# Mutating a minibinder against ribosomal protein bS16

The binder covered a surface of small ribosomal subunit protein bS16 where strands, loops and a helix present arginines and lysines around hydrophobic side chains.

Target sequence: MVTIRLQRGGAKKRPFYQVVVADSRNARDGRFIERVGFFNPVASGNAEKLNLDLARIEHWVGTGAAVSDRVAKLIKDAAKAA

Starting binder, 77 residues: SAEAQRVLAAVKREVLALLREKPDEPDTEAIEKAMAQIYEYADRIPDRELDEIYDEFDRFLNGGAAERRAFLRYLEQ

Predicted starting complex, target first:
């Protein structure tokens, strides 16, 4: 099953999440099909907290990709800011 | 270090309280902010303990009710 989910990246001691399209069978290996944005939960000041390629996300959802609960919330947040 | 372990324990208690406050619709943003407190002390937390809580939190972020219950059980240890 293809999903849009968070994948922890960056340094071990500085968490930073990529938003990725991945096959759920491969997700534990860190493999993904396409990166469609990022989420930095510790962003402060002018640092960008959330960036999503909504057009690419819409494409994958249209093909039947599932969306994790947290990513669904992030999509709503990004759409409101537009 | 003893300070880092105290911070880790305090963060676990805070996240547990946040999960219990709204068990059906947790305040994920507040939980994320609470987890971020570990970041400053991560260099002083053993890698095994750090990986453990990060892995549980990542499953919580990407999962649903089952993953939320698993995270809660982990924090209650």
């Amino acid at each position: 099953m293809v999903t849009i989910r968070l994948q922890r990246g960056g340094a071990k001691k500085r968490p930073f999440y990529q938003v990725v399209v991945a096959d759920s069978r491969n997700a534990r290996d860190g493999r993904f099909i396409e990166r469609v944005g990022f989420f930095n939960p510790v962003a402060s000041g002018n640092a960008e907290k959330l960036n999503l390629d909504l057009a690419r996300i819409e494409h994958w959802v249209g093909t039947g990709a599932a969306v994790s609960d947290r990513v669904a919330k992030l999509i709503k947040d990004a759409a409101k800011a537009a | 270090s003893a300070e880092a372990q105290r911070v880790l324990a305090a963060v676990k208690r805070e996240v547990l309280a946040l999960l219990r406050e709204k068990p059906d619709e947790p305040d994920t943003e507040a939980i994320e902010k609470a987890m971020a407190q570990i970041y400053e002390y991560a260099d002083r937390i053993p890698d095994r303990e750090l990986d453990e809580i990060y892995d549980e939190f990542d499953r919580f972020l990407n999962g649903g009710a089952a993953e939320r219950r698993a995270f809660l059980r982990y924090l209650e240890q």

All structures and changes in binding were computed, not measured. Each design was compared with the parent sequence, the best one up to that point.

## Design 1: E76S

Under E76S, predicted binding was essentially unaffected. Neither side chain at this site in binder helix 4 kept contact with the target, and the parent sequence stayed.

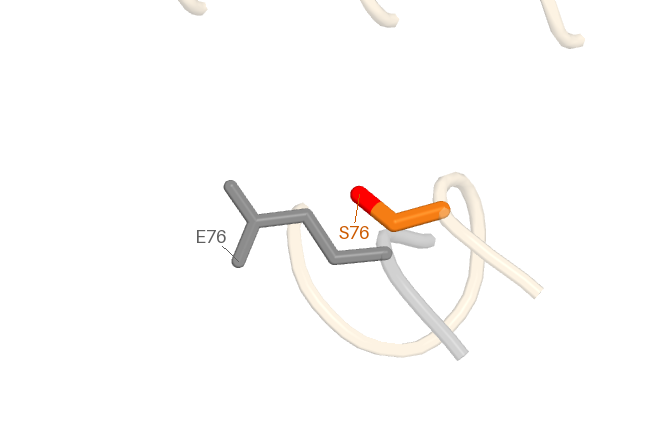
E76S, with the old side chain gray and the new one orange; target residues, blue in close-ups, are too distant to appear. The close-ups each come from a single predicted structure, whose polar contacts are dashed; the text goes by what most predictions agree on, which may be fewer bonds.

## Design 2: N62F

Predicted affinity following N62F turned out far lower. Asn62, in binder helix 3, had rested against target Leu6 and hydrogen-bonded to its backbone. The variant could not be placed reliably, plausibly because phenylalanine is bulkier and its side chain cannot form that bond.

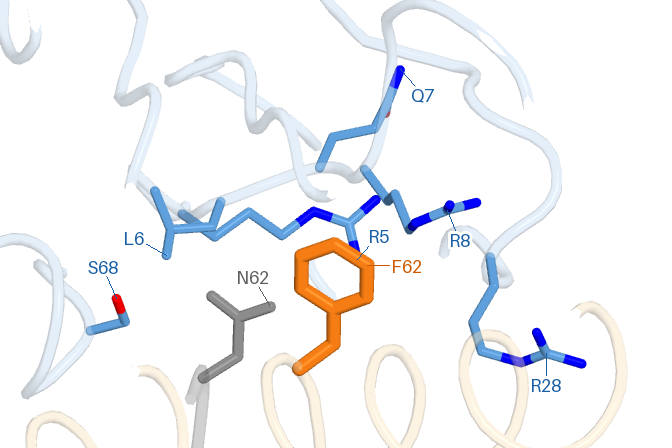
N62F amid target Arg5, Leu6, Gln7 and Arg8.

## Design 3: D43W and N62E

The D43W/N62E variant was predicted to bind far worse, with no dependable pose. Binder Asp43, in helix 2, had only grazed target Lys13, so disturbing Asn62's hydrogen bond seemed the likelier cause, though the effects were not separated.

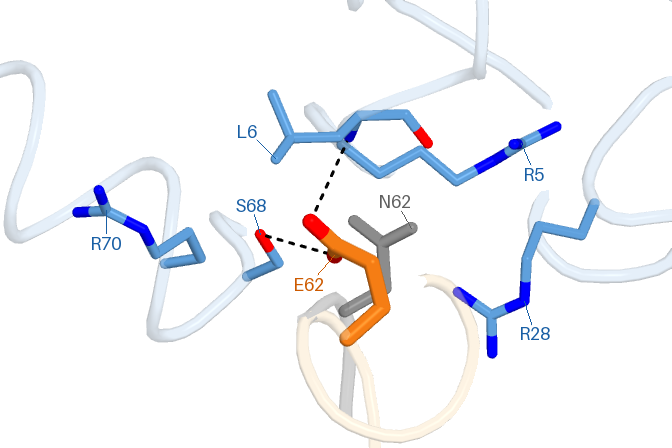
N62E near target Arg5, Leu6 and Arg70.

## Design 4: A42Y and N62M

Under A42Y and N62M, modelled binding was far worse and its geometry uncertain. Binder Ala42, in helix 2, had sat against target Lys13 and made a backbone hydrogen bond to it. Tyrosine may have crowded that loop, while methionine lacked Asn62's amide.

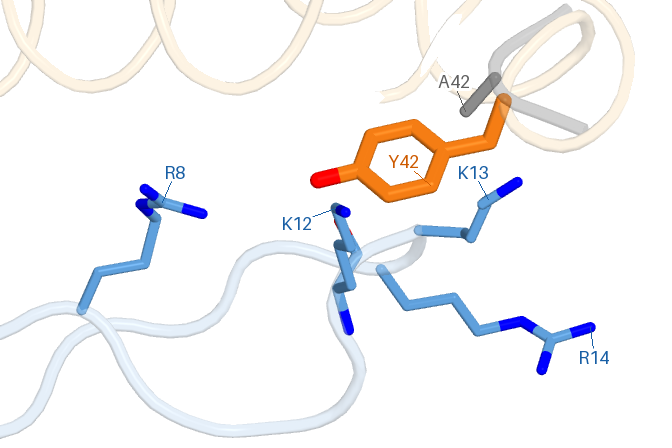
A42Y laid onto the parent's pose, near target Lys12, Lys13 and Arg14.

## Design 5: Y39L and D58V

Computed affinity following Y39L and D58V was lower. Binder Tyr39 (helix 2) had hydrogen-bonded to target Arg14, and binder Asp58 (helix 3) had bonded with target Arg8 and Tyr17. No trustworthy pose emerged, but neither hydrocarbon replacement could supply those polar interactions.

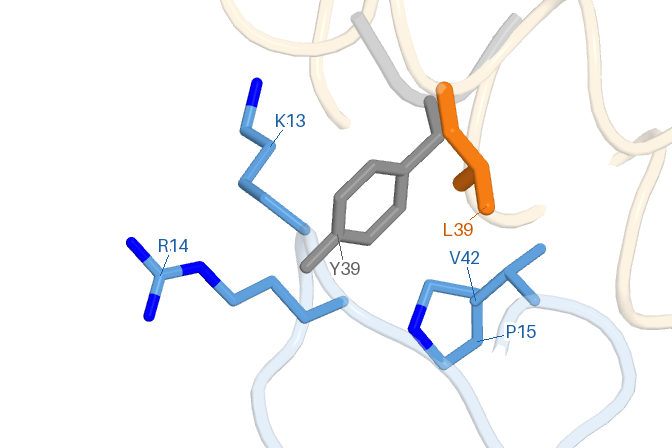
Y39L beside target Arg14, Pro15 and Val42.

## Design 6: D55L and L61K

The D55L/L61K variant was expected to bind far worse, and its placement was unresolved. In binder helix 3, Asp55 had formed a salt bridge with target Arg8, while Leu61 had nestled against target Leu6, Tyr17 and Arg70. Removing an acid and adding a lysine probably suited this basic surface poorly.

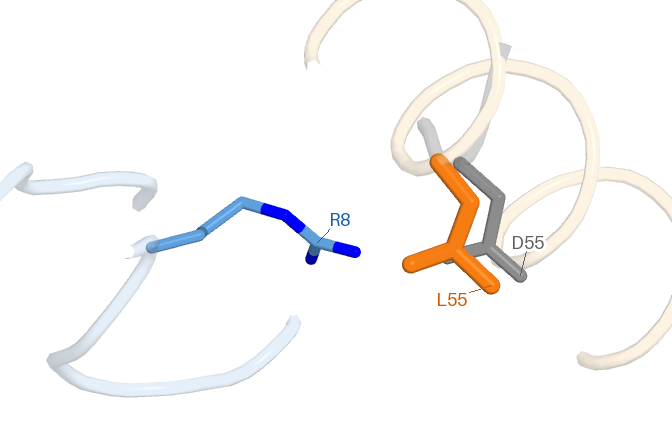
D55L laid onto the parent's pose, beside target Arg8.

## Design 7: Y39Q, F60Y and L61M

Under Y39Q, F60Y and L61M, predicted binding was better. Binder Met61 kept leucine's partners and also reached target Phe39, perhaps through its longer, flexible chain. Binder Gln39 traded target Arg14 and Pro15 for Val42, while position 60 still made no lasting contact.

Nearby, binder Thr28 gained target Phe39 and Asp77, binder Ile31 met target Arg70, and binder Glu32 lost Phe39 and Arg70. No single mutation could be credited; all three entered the parent sequence.

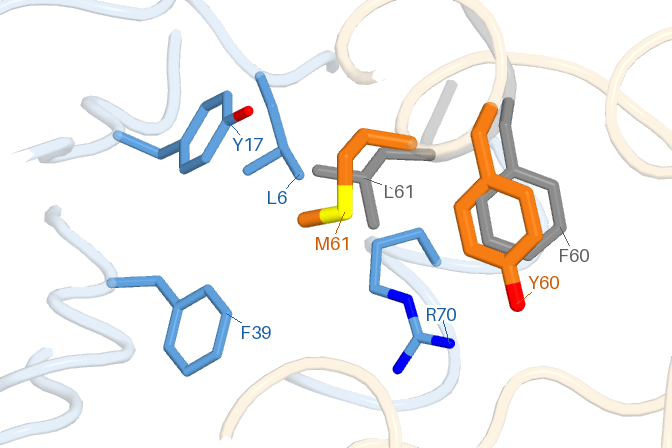
L61M and F60Y with target Leu6, Tyr17, Phe39 and Arg70.

## Design 8: T28K, I31K and Y54W

Modelled affinity following T28K, I31K and Y54W fell sharply, leaving no reliable pose. Binder Thr28 and Ile31 had touched target Phe39 and Arg70 respectively, so the lysines may have brought positive charge too near that arginine. Tryptophan may also have been too large where binder Tyr54 met target Arg8 and Pro15.

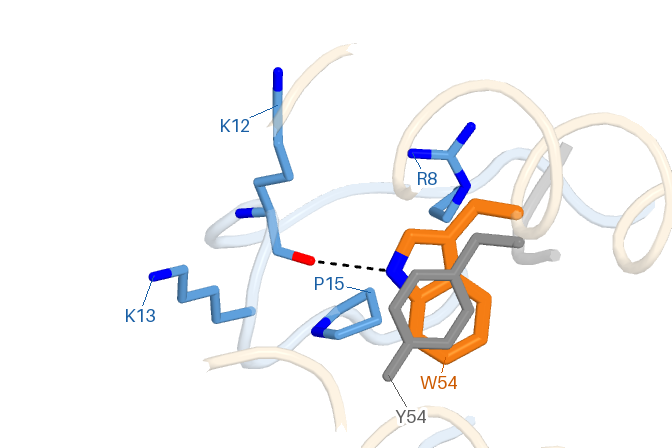
Y54W among target Arg8, Lys12, Lys13 and Pro15.

## Design 9: P26A and E56Y

The P26A/E56Y variant was predicted to bind better and became the parent sequence. Direct contacts did not explain why: before and after, binder loop residue 26 only brushed target Arg70, and residue 56 in helix 3 had no steady partner. Elsewhere, binder Met35 gained contact with target Val42, and binder Arg68 lost a salt bridge to target Asp69.

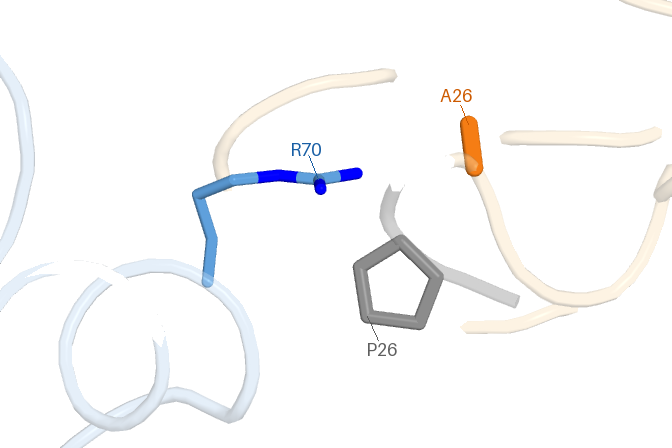
P26A near target Arg70, with the old binder laid onto the new pose.

## Design 10: A42L and N62F

Under A42L and N62F, computed binding was far worse, without a settled pose. Leucine added bulk beside target Lys13, but N62F had already been damaging alone and could have sufficed here.

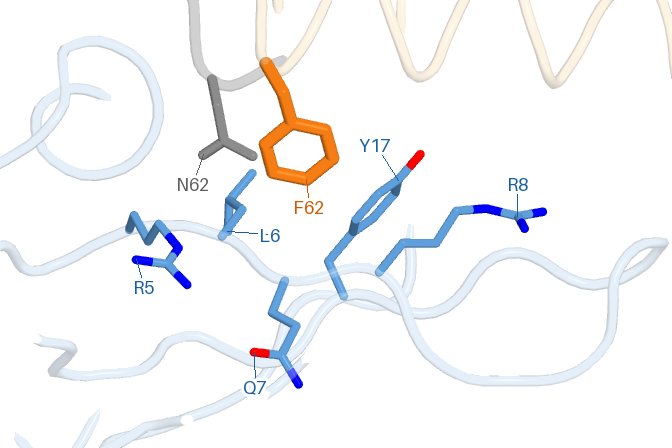
N62F near target Arg5, Leu6 and Tyr17.

## Design 11: A26Y, M35G and A42Q

Predicted affinity following A26Y, M35G and A42Q turned out far lower, and the new contacts were uncertain. Binder Met35, in helix 2, had lain against target Tyr17, Pro41 and Val42. Glycine removed that side chain and may have loosened the helix, while the other mutations enlarged alanines near target Arg70 and Lys13.

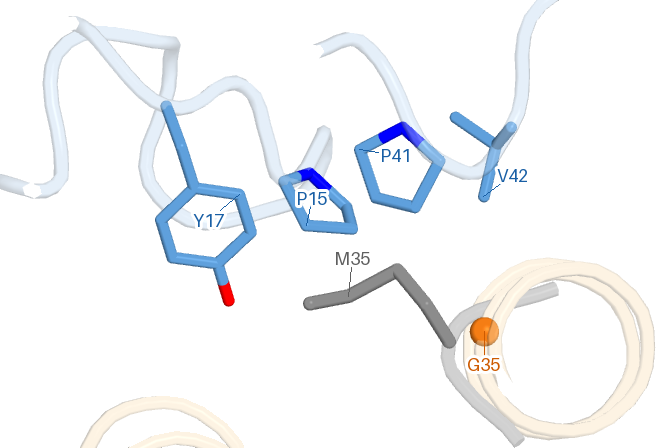
M35G facing target Pro15, Tyr17, Pro41 and Val42.

## Design 12: F57S, M61Y and N62I

The F57S/M61Y/N62I variant was modelled as binding far worse and lacked a credible pose. Binder Phe57 had only skimmed target Tyr17. Likelier causes were a rigid ring in binder Met61's largely hydrophobic niche and the loss of the amide facing target Leu6.

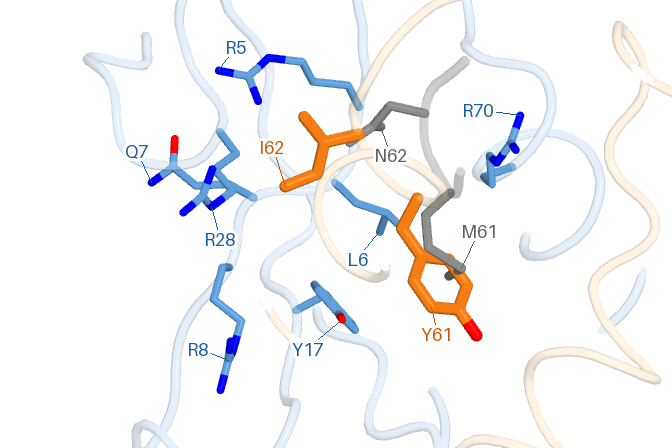
M61Y and N62I with target Arg5, Leu6, Tyr17 and Arg70.

## Design 13: D47S and D58E

Under D47S and D58E, predicted binding was worse. Binder Ser47, in helix 3, scarcely reached target Lys12, which aspartate had contacted. Binder Glu58 paired with target Arg5, giving up aspartate's salt bridge to Arg8 and hydrogen bond to Tyr17. Preserving the charge had not preserved the partners.

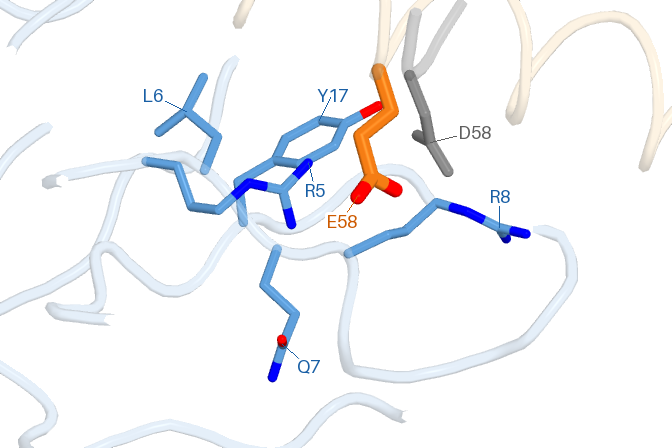
D58E among target Arg5, Arg8 and Tyr17.

## Design 14: M35V, A36R and Y54F

Computed affinity following M35V, A36R and Y54F was lower. Binder Val35 exchanged target Tyr17 for Pro15, and binder Phe54, lacking the hydroxyl, lost target Arg8. Binder Arg36 leaned on target Val42 and hydrogen-bonded to the backbone of target Ala43, apparently without compensating.

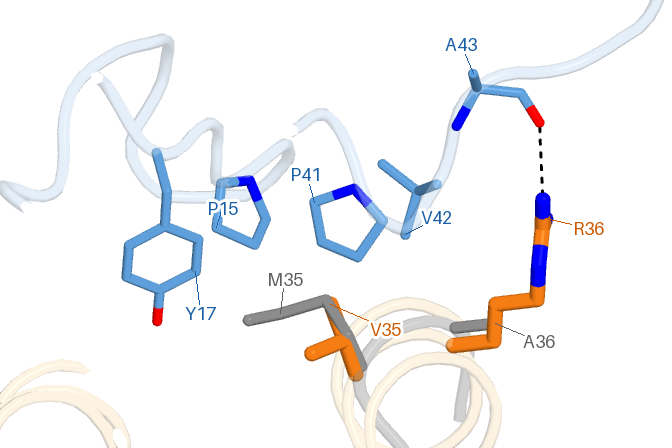
M35V and A36R beside target Pro15, Pro41, Val42 and Ala43.

## Design 15: M35S

The M35S variant was predicted to bind far worse. Small, polar serine kept target Pro41 but lost Tyr17 and Val42. Target Arg70 also parted from binder Met61, though it gained a backbone hydrogen bond with binder Asp27. This lone mutation suggested that position 35 needed hydrophobic bulk.

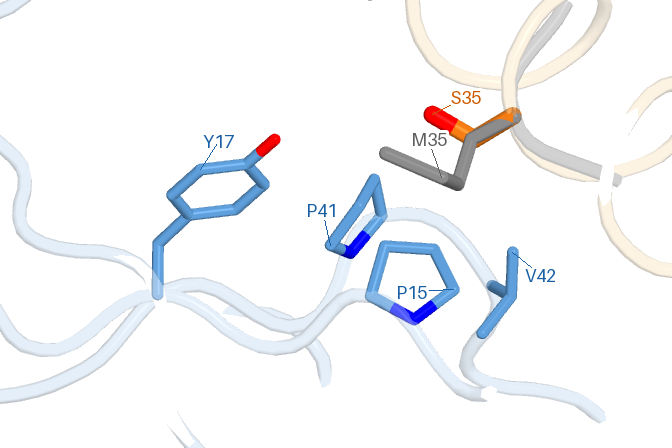
M35S facing target Pro15, Tyr17, Pro41 and Val42.

## Design 16: M35I, D51Q and M61W

Under M35I, D51Q and M61W, modelled binding was far worse, with no clear placement. Branched isoleucine and bulky tryptophan may have fitted poorly where the binder's flexible methionines had sat. Glutamine also removed the charge that had paired binder Asp51 with target Lys12.

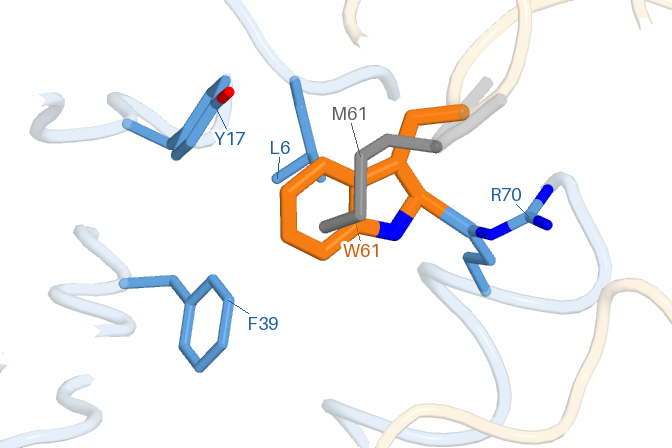
M61W against target Leu6, Tyr17, Phe39 and Arg70.

## Design 17: I31V

Predicted affinity following I31V turned out higher, and the mutation joined the parent sequence. In binder helix 2, isoleucine had touched target Arg70; valine, one carbon smaller, met target Phe39 and Pro41 instead. Binder Ala26 settled against target Asp69 and Arg70, and binder Met35 shifted from target Tyr17 to Pro15. The smaller residue perhaps allowed a snugger fit.

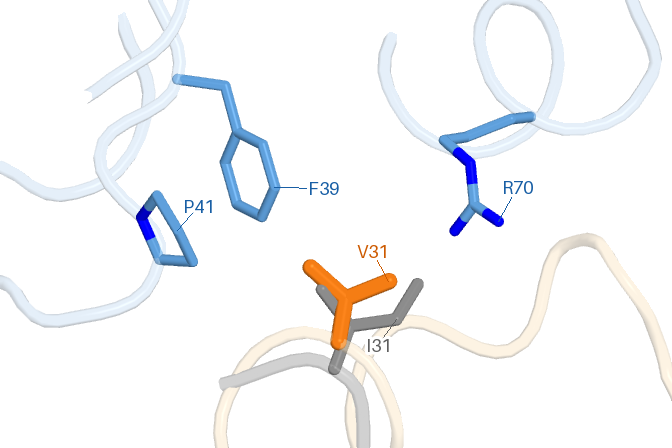
I31V with target Phe39, Pro41 and Arg70.

## Design 18: V31M and L50I

The V31M/L50I variant was expected to bind far worse. Binder Met31 left target Phe39 and Pro41 for Arg70, while residue 50 in helix 3 stayed against target Lys13. Despite gains elsewhere, binder Thr28, Asp43 and Met61 lost target Phe39, Lys13 and Tyr17 respectively. Extra length at position 31 was a plausible cause, although L50I could have contributed.

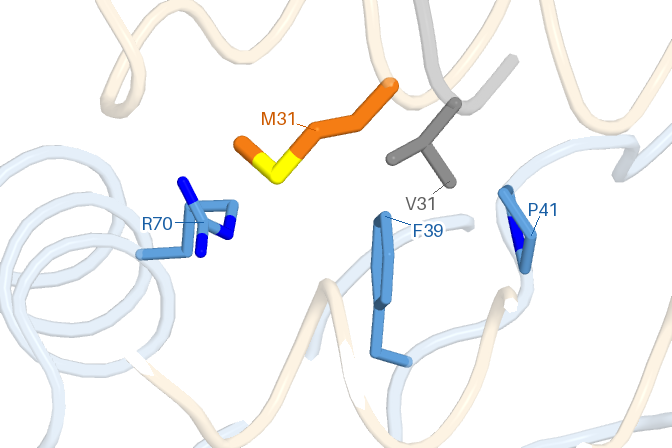
V31M with target Phe39, Pro41 and Arg70.

## The resulting binder

Design 17 was the best overall, carrying P26A, I31V, Y39Q, E56Y, F60Y and L61M. It was predicted to bind far better than the starting binder, with a confidently modelled interface.

Final sequence: SAEAQRVLAAVKREVLALLREKPDEADTEAVEKAMAQIQEYADRIPDRELDEIYDYFDRYMNGGAAERRAFLRYLEQ

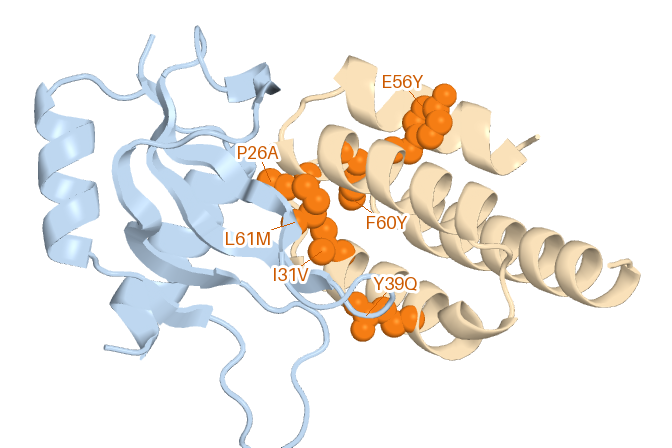
The final complex, with the target pale blue, the binder pale orange and mutated side chains as orange spheres.

## What this target wants

The predictions favored a hydrophobic center on binder helices 2 and 3: compact Val31 against target Phe39 and Pro41, flexible Met35 against target Pro15, Pro41 and Val42, and Met61 against target Leu6, Tyr17, Phe39 and Arg70. Beside it, they favored binder Asn62 bonding to the backbone of target Leu6.

Around that center, binder acids met target bases: Glu32 with Lys49, Asp43 with Lys13, Asp47 with Lys12, and Asp55 and Asp58 with Arg8. The binder's polar Gln39, small Ala42 and aromatic Tyr54 lined the target stretch from Lys13 to Pro15.

The clearest things to avoid, judging from single mutations, were serine at binder position 35 and phenylalanine at 62. Combined mutations argued less directly against other replacements of Asn62, long side chains at 31, bulk at 42, rings or lysine at 61, and removing or lengthening the acids that faced target Arg8.